# Changing a nanobody against a bacterial HEPN domain-containing protein

The surface this nanobody covers is a mostly helical face of a bacterial HEPN domain-containing protein, where charged side chains lie beside exposed hydrophobic ones. All structures and binding effects here are computed rather than measured, and may be mistaken.

Target sequence: MKDEAKTWLDQAEESLKDAEFLYNGSRYSMAVYCCHQALEKLLKGCIVQFANQLPPKSHNLDALARQTTLKFPEIWLEDLAEITRHFWRVRYPDFQRFVYTSKESVEPTYSKTQEVFIWIKQQLPH

Starting nanobody: DVQLQASGGGSVQAGGSLRLSCVASQNVSTLAITGWYRQVPGSQRERVALIVAGDPVYAGSVEGRFTISRDNAKNSIYLQMNNLKPEDSAVYYCRALRGRYYWGQGTQVTVSS

Folding the sequences together gives this model.
Amino acid sequence: MKDEAKTWLDQAEESLKDAEFLYNGSRYSMAVYCCHQALEKLLKGCIVQFANQLPPKSHNLDALARQTTLKFPEIWLEDLAEITRHFWRVRYPDFQRFVYTSKESVEPTYSKTQEVFIWIKQQLPH
Amino acid sequence: DVQLQASGGGSVQAGGSLRLSCVASQNVSTLAITGWYRQVPGSQRERVALIVAGDPVYAGSVEGRFTISRDNAKNSIYLQMNNLKPEDSAVYYCRALRGRYYWGQGTQVTVSS
């Protein structure tokens, strides 16, 4: 694995572990924020590793995924777009107070993040 | 970017207390997530306590015994560790998030039976 891609992976894993910790600690809006950050960093690592390019300064997960040259299931590109919307929403107090209030409200995002993260990580060389 | 300096480690008997301090080079109020991690040699680092949007979150193994706090005026993050157990012996690290994660140097905590 390229050194820069490894650095992105290490940062992504820290974000994923924070997401798990915050999810189990009932900090749902920040858990979702960390879900997005984990995937963003991982996809940027894949752009370095597989496309040999500098990753763009973008928070759009579906756009980043298209730049990796990896073949994602089409439904996952829609899921990544949805997770990207959570990144923006969690910054607003109304969403924090009325949307991200329970395990049920965030569990689909959390579970999808772990599924996609594991699959992407399996594509990376050792 | 963010420099963190941890201190306050030491040796204590089981049941004792220690207070760890972490001084940040950036205003701690601008850091999205701050907190404390620990590592026993040969193991992965584990989360001990985080402050997220002003609210603390604890690992189950330390809840009720450890208290994390932030002092914006002193640009510092603290970990008050009470009722220490031998299994709390580790190198303790502070960490902060500002775009990416930054780590402080470790401070050794040793709890003897």
């Amino acid at each position: 694995m390229k050194d820069e891609a490894k650095t992105w992976l290490d940062q992504a894993e820290e974000s994923l572990k924070d997401a798990e910790f915050l999810y189990n600690g009932s900090r749902y809006s920040m858990a979702v924020y960390c879900c997005h950050q984990a995937l963003e960093k991982l996809l940027k690592g894949c752009i370095v590793q597989f496309a040999n390019q500098l990753p763009p300064k973008s928070h759009n997960l579906d756009a980043l995924a298209r730049q990796t040259t990896l073949k994602f299931p089409e439904i996952w590109l829609e899921d990544l777009a949805e997770i990207t919307r959570h990144f923006w929403r969690v910054r607003y107090p109304d969403f924090q107070r009325f949307v991200y209030t329970s395990k049920e409200s965030v569990e689909p995002t959390y579970s999808k993040t772990q599924e996609v993260f594991i699959w992407i990580k399996q594509q990376l060389p050792h | 970017d963010v420099q963190l300096q941890a201190s306050g480690g030491g040796s204590v008997q089981a049941g004792g207390s220690l207070r760890l301090s972490c001084v940040a080079s950036q205003n701690v109020s601008t850091l999205a997530i701050t907190g404390w991690y620990r590592q026993v040699p040969g193991s992965q680092r584990e989360r001990v306590a985080l402050i997220v949007a002003g609210d603390p979150v604890y690992a189950g193994s330390v809840e009720g015994r450890f208290t994390i706090s932030r002092d914006n005026a002193k640009n510092s993050i603290y970990l008050q560790m009470n009722n220490l157990k031998p299994e709390d012996s580790a190198v303790y690290y502070c960490r902060a998030l500002r775009g990416r994660y930054y780590w402080g140097q470790g401070t050794q905590v040793t709890v003897s039976s």

Numbering runs sequentially along each chain, without an antibody scheme. The starting design is the first current lead. Its framework R47 and CDR3 R95 form salt bridges with target E14 and D18, while its Y37 and Y101 hydrogen-bond to D18. Its CDR2 covers target F21, L22, R27 and M30.

## Mutant 1

Problem: Is A32→W with V57→E predicted to strengthen or weaken binding?

Solution: Predicted to weaken it greatly. In the current lead, CDR1's A32 grazes target M30, and CDR2's V57 rests against target F21 and R27. The mutant cannot be placed reliably, so crowding at 32 or an unwelcome charge beside F21 remains conjecture.

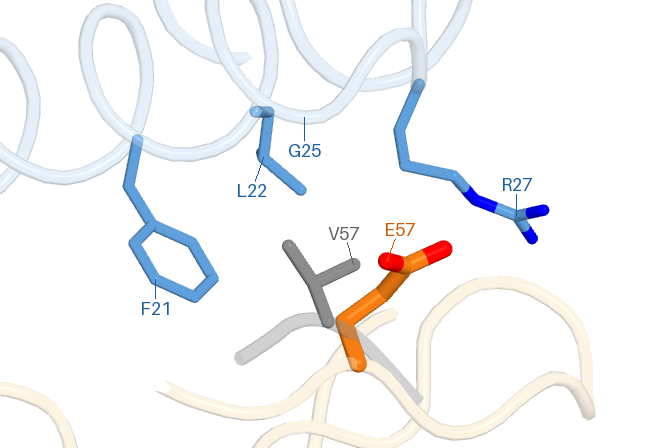
V57→E near target F21, L22 and R27, with the old side chain gray, the new one orange and target residues blue. The close-ups each come from a single predicted structure, whose polar contacts are dashed; the description keeps to bonds found in a majority of the models.

## Mutant 2

Problem: Does G99→M with Y101→F improve predicted binding, or is it a liability?

Solution: It is a severe predicted liability. In CDR3, G99 skims target Q37 and K41, while Y101 hydrogen-bonds to target S15 and D18. Phenylalanine lacks tyrosine's hydroxyl, and methionine adds bulk. Either could explain why no dependable complex emerges.

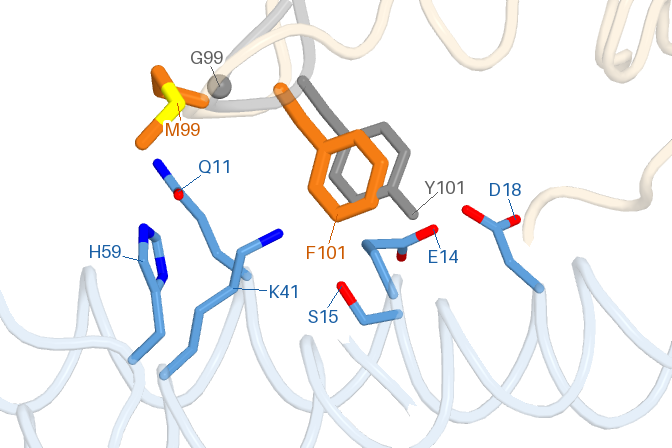
Y101→F and G99→M near target Q11, S15, D18 and K41.

## Mutant 3

Problem: With R95→H and Y101→T, is the nanobody expected to bind less or more avidly than the current lead?

Solution: Far less avidly, by prediction. Its placement becomes uncertain. Histidine, shorter and mostly neutral, probably cannot replace R95's salt bridges to target E14 and D18, and threonine lacks Y101's reach toward target S15 and D18.

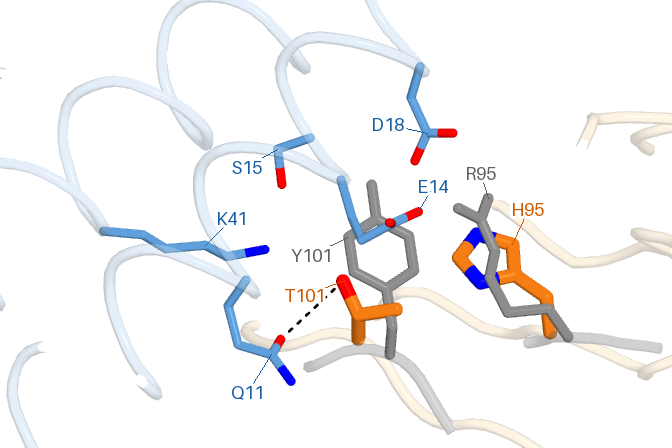
Y101→T and R95→H near target E14, S15 and D18.

## Mutant 4

Problem: Consider D55→A with R95→K. Does the pair raise, lower or preserve modelled binding?

Solution: It roughly preserves it, and is not adopted. CDR2 position 55 only brushes target R27 either way. K95 keeps the salt bridges to target E14 and D18, suggesting that positive charge is what matters here. Binder Y37 and Y101 lose hydrogen bonds to target D18 and S15, respectively, without evident net cost.

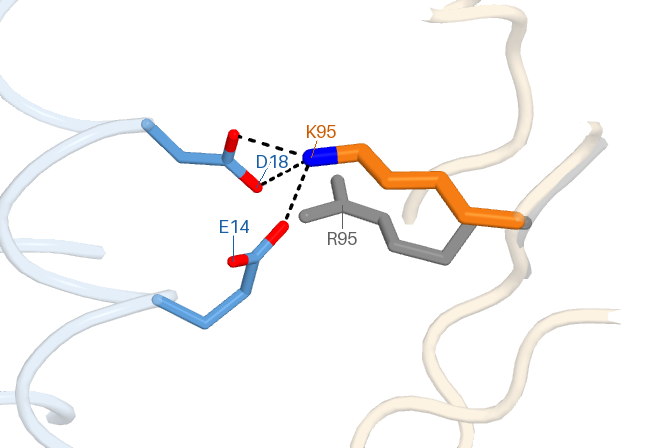
R95→K beside target E14 and D18.

## Mutant 5

Problem: Is the nanobody likely to gain or lose affinity with L97→W and G99→W?

Solution: It is predicted to lose a great deal. Originally these CDR3 positions make only glancing contact, L97 with target Y33 and K41, and G99 with target Q37 and K41. Two large rings may crowd the site or distort the loop, but there is no trustworthy structure to confirm it.

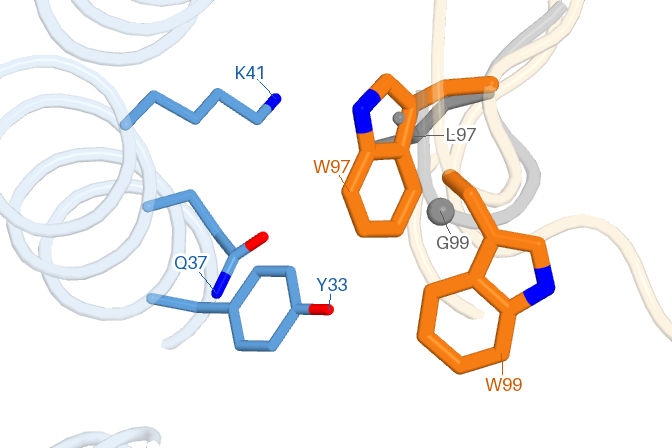
L97→W and G99→W near target Y33, Q37 and K41.

## Mutant 6

Problem: Which direction does computed binding move with L50→P and Y101→I?

Solution: Sharply downward. In the current lead, CDR2's L50 leans on target F21, and Y101 lies along target Q11, E14, S15 and D18. The mutant finds no convincing position. Proline may disturb the backbone, and isoleucine offers neither ring nor hydroxyl.

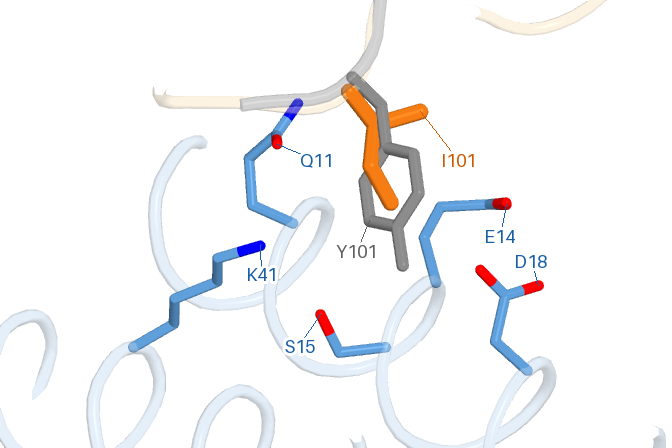
Y101→I, laid onto the earlier design's pose, near target Q11, E14, S15 and D18.

## Mutant 7

Problem: Is Y101→Q alone predicted to strengthen or weaken binding?

Solution: Predicted to weaken it. Q101 retains only contact with target E14. The backbone hydrogen bond to target Q11 disappears, as do the bonds to target S15 and D18. Polarity alone seems insufficient: tyrosine's rigid ring probably both covers the helix and positions the hydroxyl.

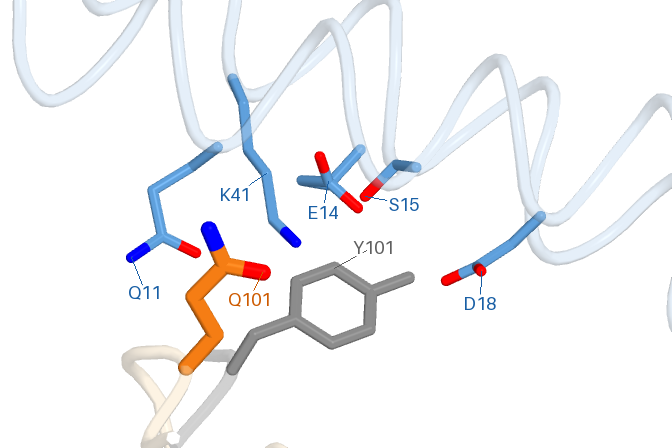
Y101→Q near target Q11, E14, S15 and D18.

## Mutant 8

Problem: Does A59→S with R100→N improve predicted binding, or is it a liability?

Solution: Neither; it is about neutral, and the starting design remains the current lead. CDR2 position 59 still just grazes target F21. N100 sits more fully against target Q11 than arginine does, and G99's backbone gains a hydrogen bond to target K41. Y101 loses its bond to target S15, perhaps offsetting these gains.

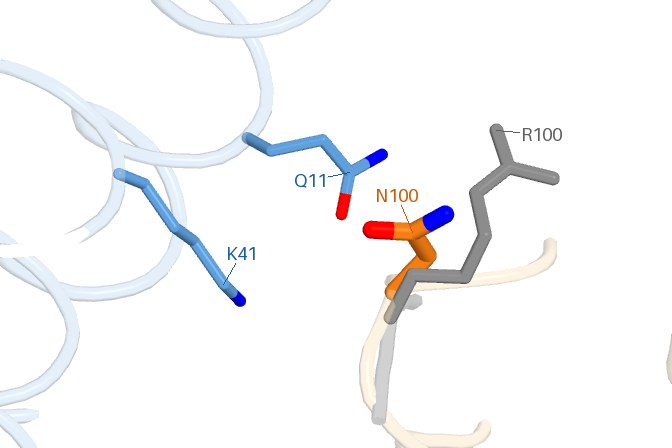
R100→N near target Q11 and K41.

## Mutant 9

Problem: Would D55→W with L97→W make the modelled nanobody bind less or more avidly?

Solution: Less avidly. Both positions gain contact, W55 with target M30 and Q96, and W97 with target Q11 and K41. However, hydrogen bonds from Y37 to target D18 and from P56's backbone to target R27 vanish, and V57 leaves target F21. The rings may shift the binder off its established contacts.

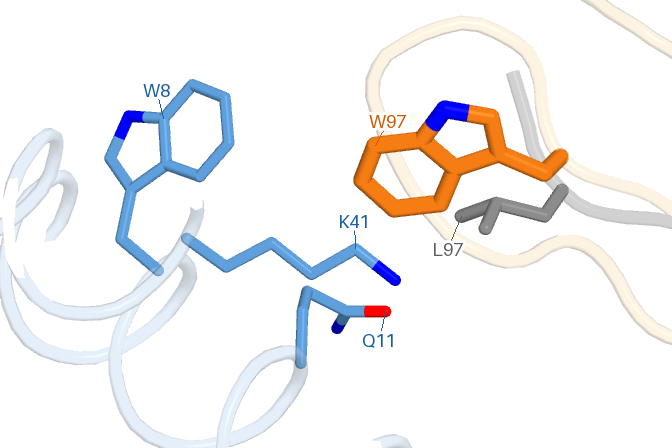
L97→W near target W8, Q11 and K41, with the old binder laid onto the new pose.

## Mutant 10

Problem: Consider A53→F with L97→E. Does this raise, lower or preserve predicted binding?

Solution: It raises it, and this mutant becomes the current lead. CDR2's A53 has no lasting contact, whereas F53 reaches target M30 and Y33. E97 turns leucine's faint contact with target K41 into a salt bridge. A ring on hydrophobic surface and an acid beside lysine both make chemical sense, though their shares cannot be separated.

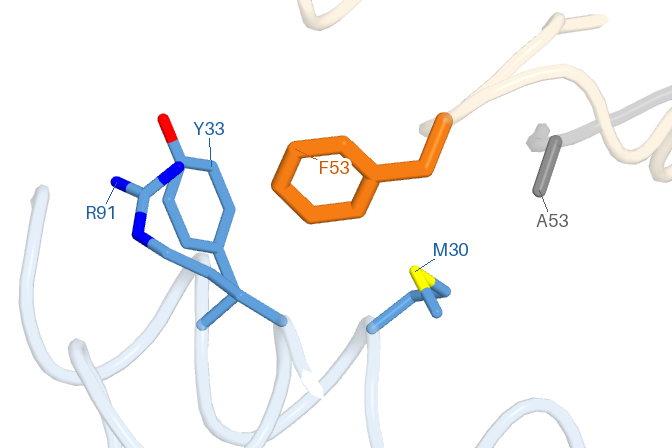
A53→F near target M30, Y33 and R91.

## Mutant 11

Problem: Which way does predicted binding move with V57→G?

Solution: Upward, so G57 joins the current lead. Valine sits against target F21, L22 and R27, which glycine hardly reaches. In exchange, binder L50 gains contact with target D18 and L22, and binder A59 with F21. Removing the side chain may let its neighbours settle closer.

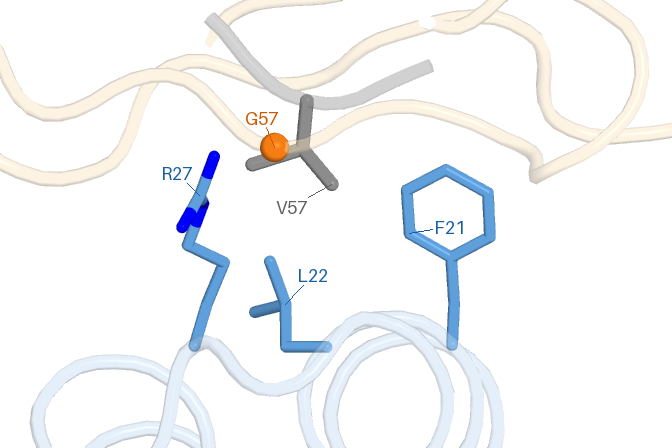
V57→G near target F21, L22 and R27.

## Mutant 12

Problem: Is D55→Q with P56→A predicted to strengthen or weaken binding?

Solution: Neither; predicted binding stays about level, and the current lead stands. Q55 touches target M30 as aspartate does. Position 56 hydrogen-bonds to target R27 through its backbone, which alanine supplies as well as proline.

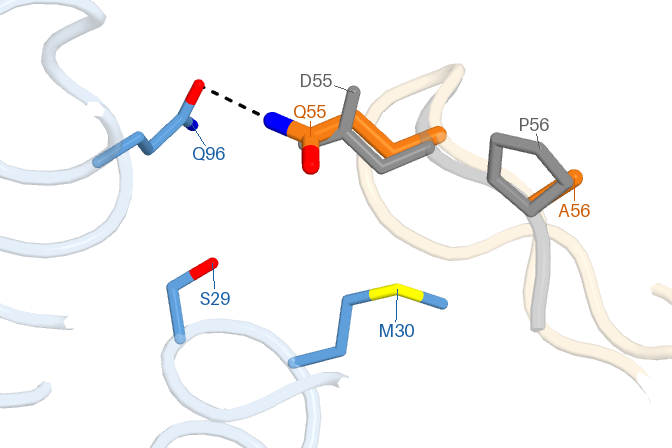
D55→Q and P56→A near target S29, M30 and Q96.

## Mutant 13

Problem: Does V52→W with Y101→H improve computed binding, or is it a liability?

Solution: It is a predicted liability, and is set aside. In CDR2, W52 keeps valine's contacts with target M30 and Y33 and adds target V90 and R91, though F53 loses Y33. H101 hydrogen-bonds to target Q11 and K41 instead of S15 and D18. Mutant 7 makes the loss of tyrosine the likelier cause.

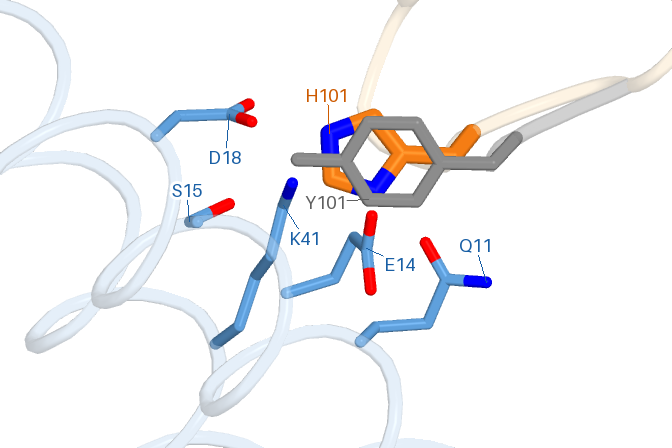
Y101→H near target Q11, S15, D18 and K41.

## Mutant 14

Problem: With A32→S and V52→W, is the nanobody expected to bind less or more avidly?

Solution: More avidly, by prediction, and both changes enter the current lead. S32 hydrogen-bonds to target Y33, which alanine merely brushes. W52 lies against that ring but gives up valine's contact with target M30. E97 also gains a hydrogen bond to Y33, and R100 meets target W8. Fuller engagement of Y33 plausibly explains the pair's benefit.

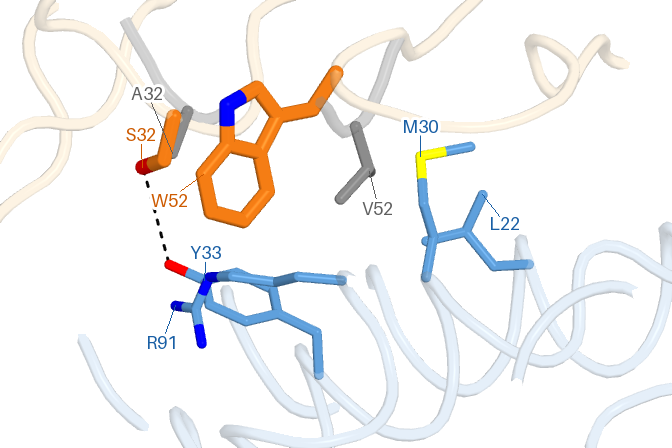
V52→W and A32→S near target L22, M30 and Y33.

## Mutant 15

Problem: Is affinity likely to be gained or lost with W52→V and F53→A?

Solution: It is predicted to fall, so both rings stay. V52 touches target M30 instead of Y33, and A53 loses phenylalanine's contacts with target S29, M30 and V90. E97 also disengages from Y33. Together, the aromatic side chains appear to fill this patch better.

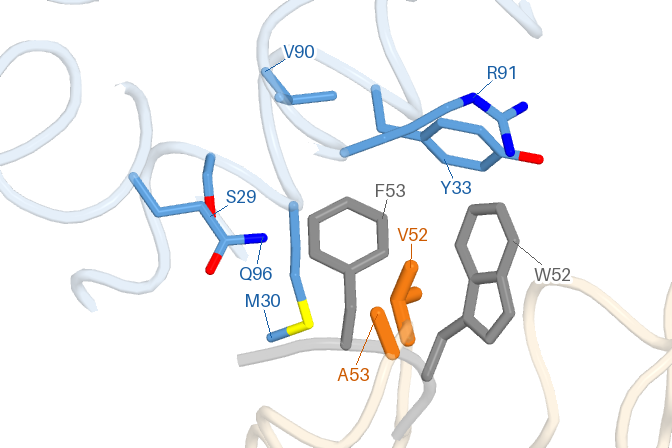
F53→A and W52→V near target S29, M30, Y33 and V90.

## Mutant 16

Problem: In which direction does G57→S move modelled binding?

Solution: Downward, so glycine stays. S57 presses on target F21, which glycine only skims, while binder A59 loses that contact. As with valine, a side chain here seems to keep neighbouring residues from settling.

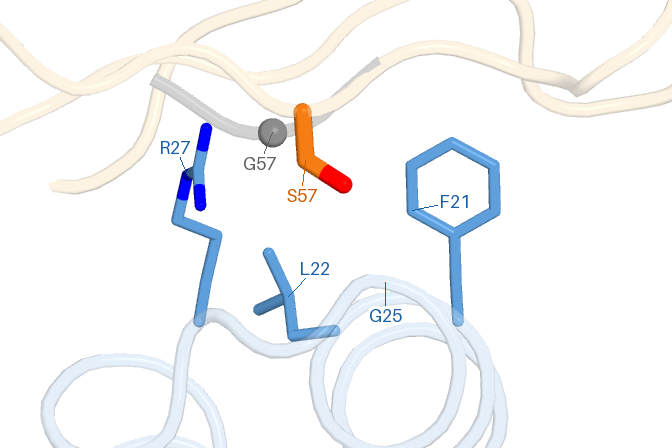
G57→S near target F21, L22 and R27.

## What this target wants from a binder

Mutant 14 is the best design overall, predicted to bind far better than the start. It carries A32→S, V52→W, A53→F, V57→G and L97→E.

Final nanobody: DVQLQASGGGSVQAGGSLRLSCVASQNVSTLSITGWYRQVPGSQRERVALIWFGDPGYAGSVEGRFTISRDNAKNSIYLQMNNLKPEDSAVYYCRAERGRYYWGQGTQVTVSS

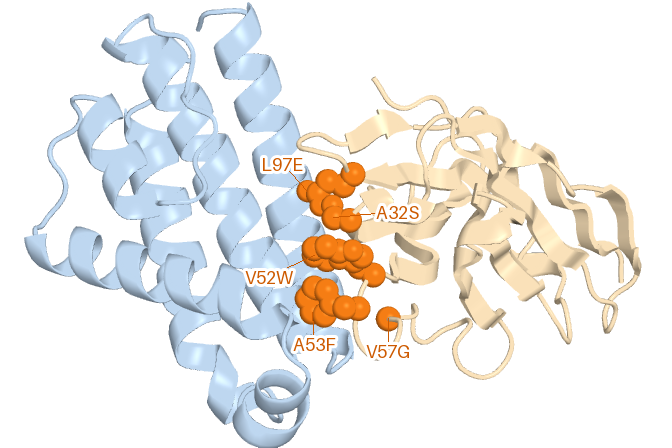
The final complex, with the target pale blue, the binder pale orange and side chains that differ from the start as orange spheres.

The predictions favor positive charge facing target E14 and D18, supplied by binder R47 and by arginine or lysine at 95. Beside these they favor tyrosine at 101: every mutant replacing it fares worse, although only glutamine is tested alone.

Around target M30 and Y33, they favor aromatic binder residues at 52 and 53, together with a small hydrogen-bonding serine at 32 and a glutamate at 97 that pairs with target K41. Near target F21, they favor glycine at 57, leaving the packing to binder R47, L50 and A59. Binder positions 55, 56, 59 and 100 appear to tolerate modest changes.

The predictions argue against side chains at 57 and, less certainly because these changes come in pairs, against proline at 50 and bulk at 32, 97 or 99. Added contact seems a poor trade when it costs hydrogen bonds to target D18 and R27 together.